# Shaping a nanobody against an FMN-binding protein

The target is a pyridoxamine 5'-phosphate oxidase-related FMN-binding protein from Actinomycetota.

Target sequence: MRDEVRAVLEEPLAQELMAAAIPARLAYTALDGTPRVVPMGYAWTGSALVMATVAKAPKVRALRANPTVALTVDTNEQPPHMLLVRGTTEIEIVDGVPEVFLDGARKLVRPEAWDGFEEGVRALYDRMAVLTVTPTWARLYDFTSRVPDVIAKQAAARGL

Starting nanobody: EVQLVESGGGLVKPGGSLRLSCAASGFLISGVVLAWFRQAPGKEREFVSAINIDGDTKYADSVKGRFTISRDNAKNSLYLQMNSLRAEDTAVYYCAASDFYVWPGEEEEDYRYWGQGTLVTVSS

The site includes the target's helical residues F101, A105, L108, F117 and V121, loop residues P23, V109, R110 and Y125, and strand residues P39 and V54. All structures and outcomes here are computed predictions, and real binding may differ.

Numbering runs sequentially along each chain, without an antibody scheme. Every mutation is made in the binder and judged against the working design, the best variant so far.

## Trial 1

Problem: Is D99->L predicted to weaken or strengthen the binder's grip?

Solution: Weaken it. Neither version of this CDR3 position yields a reliable pose, so contacts cannot explain why.

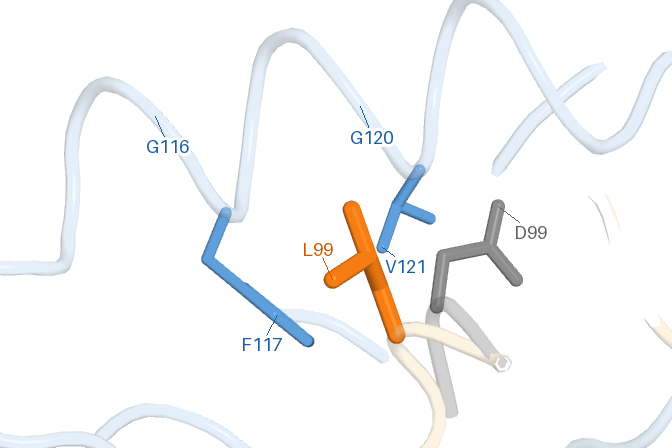
D99->L near target F117 and V121, with the old binder laid onto the new pose (old side chain gray, new orange, target residues blue). In every panel, a dashed line is a polar contact in that particular model; the text counts only contacts that most of the models share.

## Trial 2

Problem: Does the D99->M variant gain or lose predicted affinity?

Solution: It loses affinity. Again a hydrophobic side chain replaces the acid, with no dependable pose to interpret. The starting design stays.

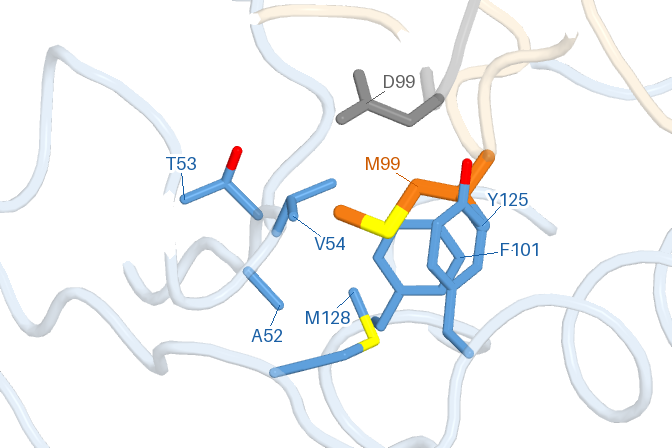
D99->M beside target V54, F101 and Y125.

## Trial 3

Problem: Does D54->N improve binding?

Solution: Yes, predicted binding rises greatly, and this becomes the working design. The binder now has a well-defined pose. In CDR2, N54 hydrogen-bonds to the backbone of target L108 and R110, rests against V109 and R110, and bonds to R110 through its own backbone. A short polar side chain seems to suit this exposed backbone, though the contacts do not explain why aspartate fares so much worse here.

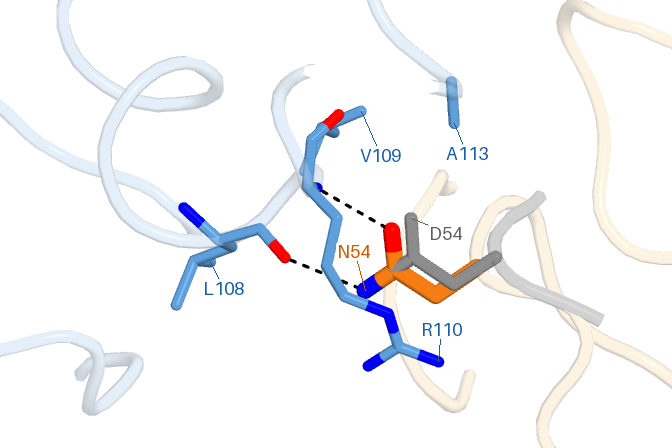
D54->N beside target L108, V109 and R110.

## Trial 4

Problem: True or false: with N54->L/F100->I/Y113->L, predicted binding falls below that of the working design.

Solution: True, far below. No reliable pose remains. Previously, binder F100 lay against target P39 and M40, and binder Y113 grazed target L124. Leucine cannot make the side-chain hydrogen bonds of N54, a plausible cause, but none of the mutations is isolated.

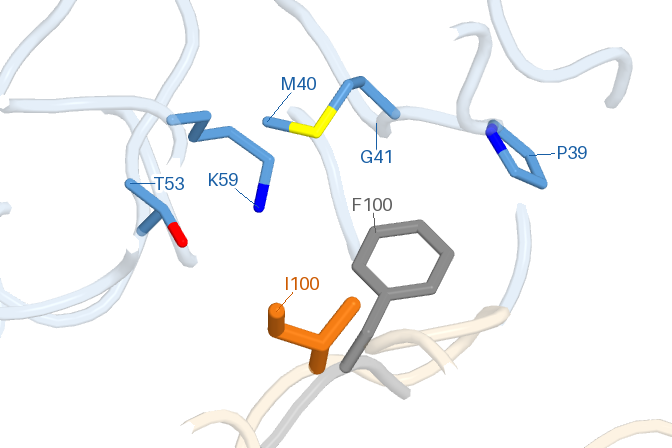
F100->I beside target P39, M40 and G41.

## Trial 5

Problem: Is F100->Y/Y101->R bad news for binding?

Solution: Yes, the prediction is very bad news. The pose becomes uncertain. Binder Y101 had nestled among target F101, A105, L108 and F117, a hydrophobic patch probably ill-suited to charged arginine. The added hydroxyl at binder position 100 may also matter.

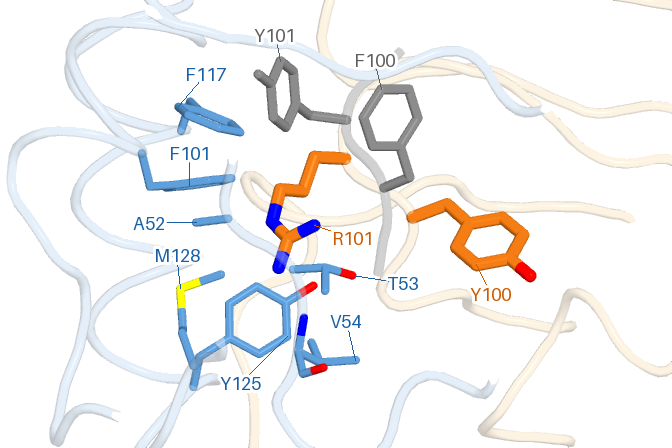
F100->Y/Y101->R with target V54, F101, F117 and Y125.

## Trial 6

Problem: Does I53->V weaken or strengthen the modelled grip?

Solution: It strengthens it, and V53 is kept. Both side chains contact target V109 and F117, while binder F100 loses contact with target P39. The smaller valine may fit more comfortably, although the contacts alone do not explain the gain.

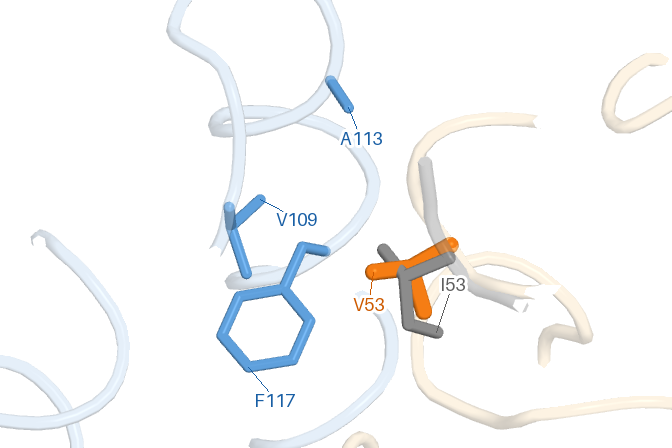
I53->V beside target V109, A113 and F117.

## Trial 7

Problem: Does the N54->W variant gain or lose affinity?

Solution: It loses a great deal of predicted affinity. The binder can no longer be placed with confidence. Bulky tryptophan probably cannot fit where asparagine bonds to the backbone of target L108 and R110.

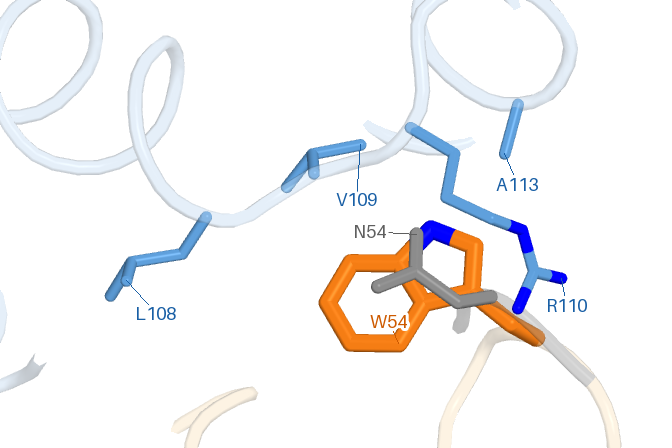
N54->W beside target L108, V109 and R110.

## Trial 8

Problem: Does Y101->R/Y113->D make the nanobody bind better?

Solution: No, it is expected to bind far worse, and has no settled pose. Binder Y101 had contacted the target's hydrophobic patch and bonded to its A105 backbone, whereas binder Y113 only brushed target L124. Suspicion again falls on arginine, though it is not tested alone.

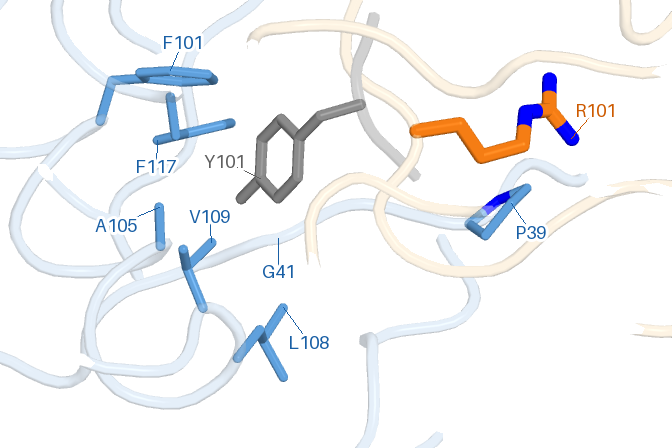
Y101->R among target F101, A105, L108 and F117.

## Trial 9

Problem: True or false: G31->A/F100->D/V102->L binds less well than the working design.

Solution: False; it is predicted to bind better, and all three mutations carry forward. In CDR1, A31 rests on target G120 and V121, which glycine only skimmed. Binder position 100 stays marginal, brushing target Y125, while position 102 exchanges target P23 for M40 and retains P39. Added hydrophobic packing may help, but the credit cannot be divided.

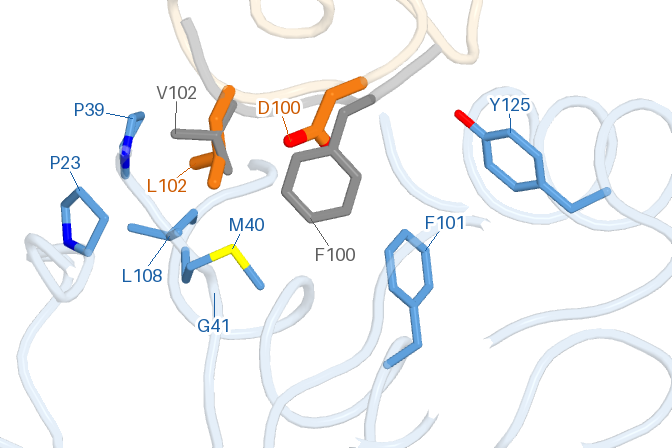
F100->D/V102->L with target P23, P39, M40 and Y125.

## Trial 10

Problem: Does N54->L/Y101->L/L102->Y spell trouble for predicted binding?

Solution: Yes, serious trouble. No trustworthy pose survives. The binder gives up the hydrogen-bonding amide at 54 and the ring at 101, and adds bulk where L102 met target P39 and M40. Any of these could contribute.

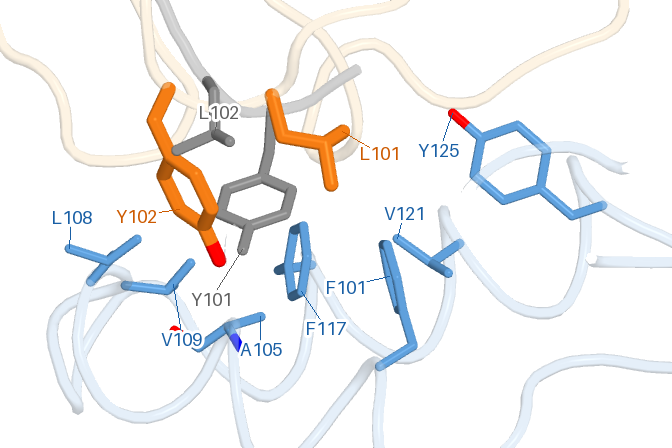
Y101->L/L102->Y near target F101, L108 and F117, with the variant laid onto the earlier design's pose.

## Trial 11

Problem: Does N54->D loosen or tighten the grip?

Solution: Neither; the predicted grip is essentially unchanged, and N54 stays. Aspartate loses the bond to target L108 but keeps those to R110 and touches V109. Set beside trial 3, this suggests that its cost depends on the rest of the binder.

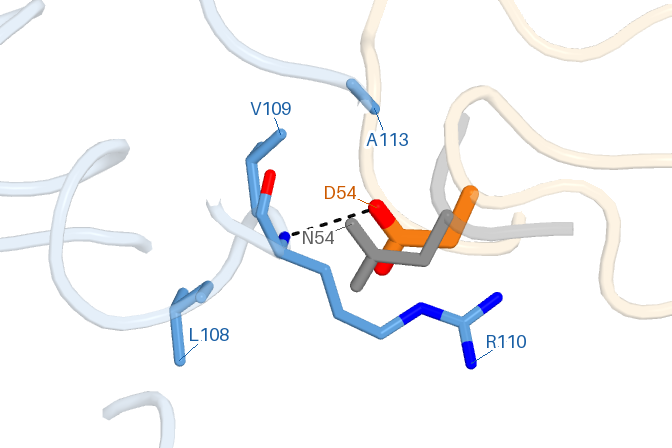
N54->D beside target L108, V109 and R110.

## Trial 12

Problem: Does S30->I/D100->L gain or lose computed affinity?

Solution: It loses heavily. Binder I30 still touches target G116 but lacks serine's hydrogen bond to that backbone. Binder L100 only grazes target T53 and Y125. Both the missing bond and a poorly buried leucine are possible causes.

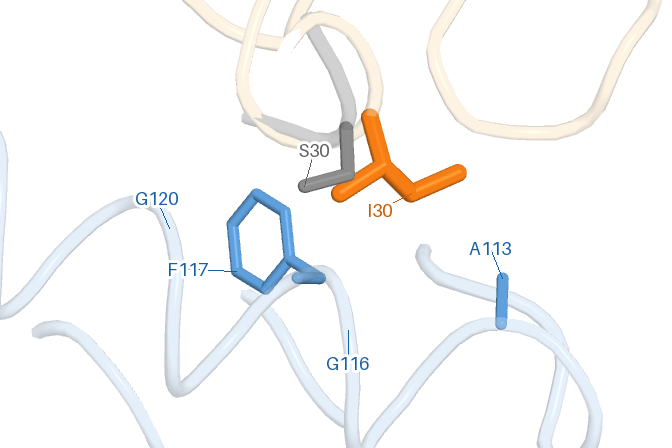
S30->I beside target G116, F117 and G120.

## Trial 13

Problem: Does G55->D/W103->F improve binding?

Solution: Yes, predicted binding goes up, and both mutations are kept. Binder F103 lies against target P23 and P39, whereas tryptophan scarcely reached P39. Binder position 55 makes no lasting contact either way. Elsewhere, binder D99 gains a hydrogen bond to target Y125, while binder Y101 leaves target L108 and binder L102 leaves target P39 and M40. The smaller ring may suit the prolines, though D55 could contribute indirectly.

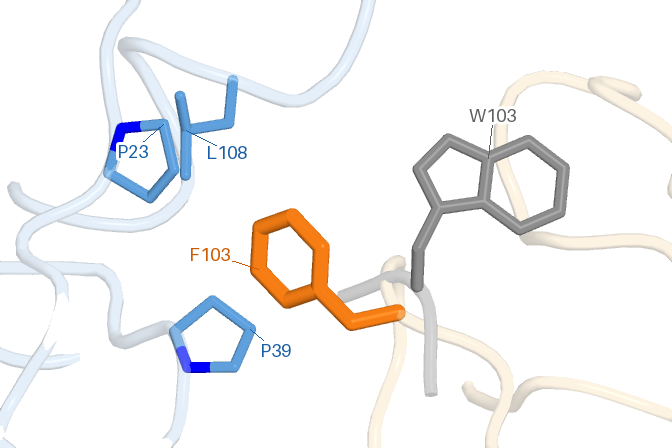
W103->F beside target P23, P39 and L108.

## Trial 14

Problem: True or false: N54->M/F103->Y is expected to bind less well than the working design.

Solution: True, much less well. Binder M54 touches target L108 without asparagine's hydrogen bonds, and binder Y103 keeps target P39 but loses P23. The salt bridge from binder D56 to target R110 also goes, as does some packing by binder S30 and V53. New contacts from binder L102 and Y113 apparently cannot compensate.

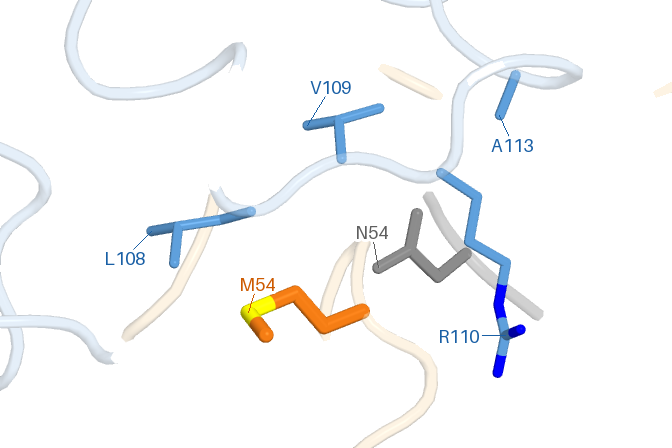
N54->M beside target L108, V109 and R110.

## Trial 15

Problem: Is L28->K bad news for predicted binding?

Solution: It is neither good nor bad, so L28 stays. Both residues lie against target E119 and G120, and lysine adds a salt bridge to E119. The cost of stripping water from the charges may cancel that benefit.

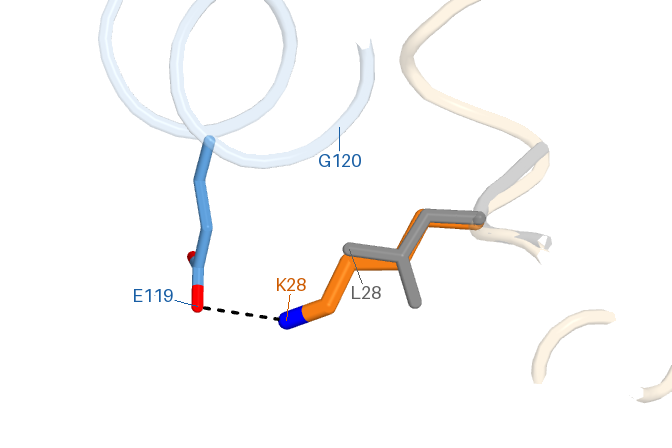
L28->K beside target E119 and G120.

## Trial 16

Problem: Does V53->Y/F103->M/Y113->L weaken or strengthen the modelled grip?

Solution: It weakens it sharply. Binder Y53 still meets target V109 and F117, but binder M103 and L113 make no stable contact. Despite new packing by binder A31 and L102, D99 loses target V54 and a bond to Y125, and binder Y101 loses target V109. Crowding at 53 or losing the ring against the prolines could be responsible.

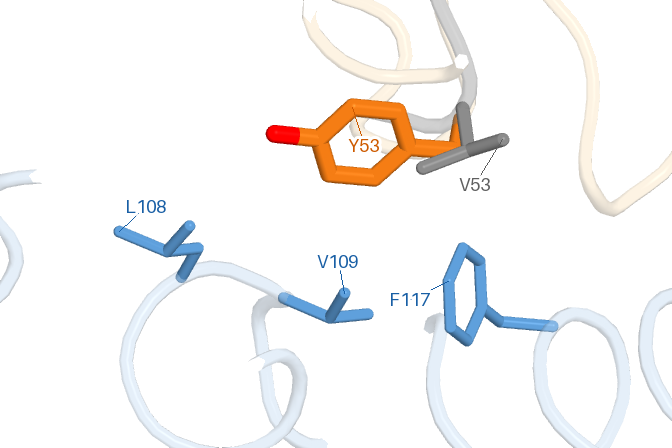
V53->Y beside target L108, V109 and F117.

## Trial 17

Problem: Does V53->L/N54->Q/D99->E gain or lose affinity?

Solution: Predicted affinity drops steeply. Binder position 53 loses target V109, position 54 loses V109 and the bond to target L108, and position 99 keeps its backbone bond to target Y125 but loses the side-chain bond and packing there. Each mutation preserves the chemistry while extending the side chain, suggesting that length matters at one or more of these positions.

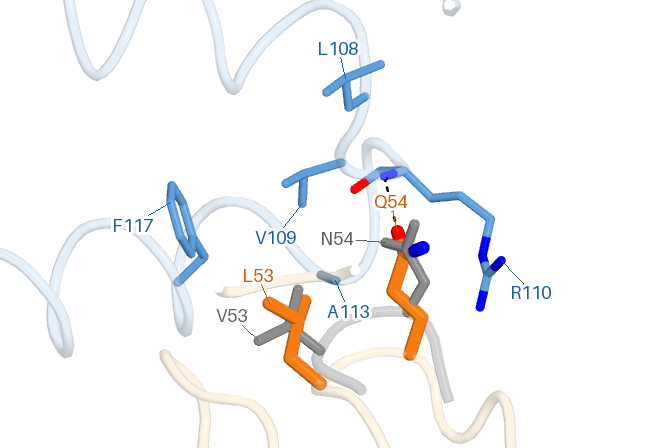
V53->L/N54->Q with target L108, V109, R110 and F117.

## What this target wants

The best design comes from trial 13 and is predicted to bind far better than the start, with a confidently modelled interface. It carries G31->A/I53->V/D54->N/G55->D/F100->D/V102->L/W103->F.

Final sequence: EVQLVESGGGLVKPGGSLRLSCAASGFLISAVVLAWFRQAPGKEREFVSAINVNDDTKYADSVKGRFTISRDNAKNSLYLQMNSLRAEDTAVYYCAASDDYLFPGEEEEDYRYWGQGTLVTVSS

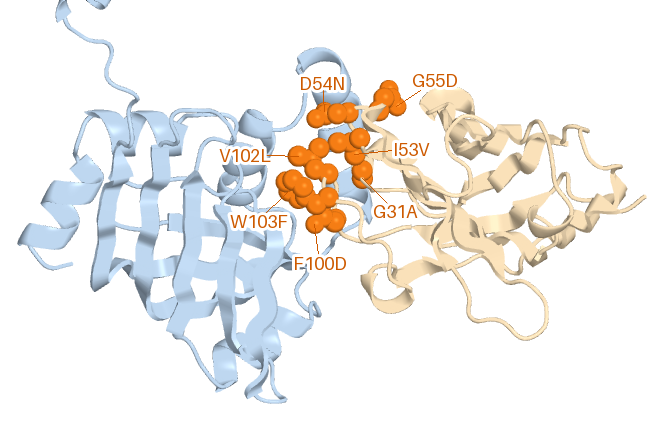
The whole final complex, with the target pale blue, the binder pale orange and side chains that differ from the start as orange spheres.

In CDR1, the predictions favor small residues against the target helix: S30 bonding to the backbone of target G116, and A31 against target G120 and V121. Position 28 accepts leucine or lysine.

In CDR2, they favor compact, hydrophobic V53 against target V109 and F117, and a short polar residue at 54 for the target backbone around R110. Asparagine is the safer choice, although aspartate matches it in one setting. Binder D56 adds a salt bridge to target R110.

In CDR3, they favor D99 bonding to target Y125, aromatic Y101 in the hydrophobic patch, L102 against target L108, and F103 against target P23 and P39.

The predictions argue against long or bulky residues at binder position 54 and against leucine or methionine at 99. They also disfavor enlarging V53 or replacing S30, Y101 or F103, though that advice rests on mutations made in combination.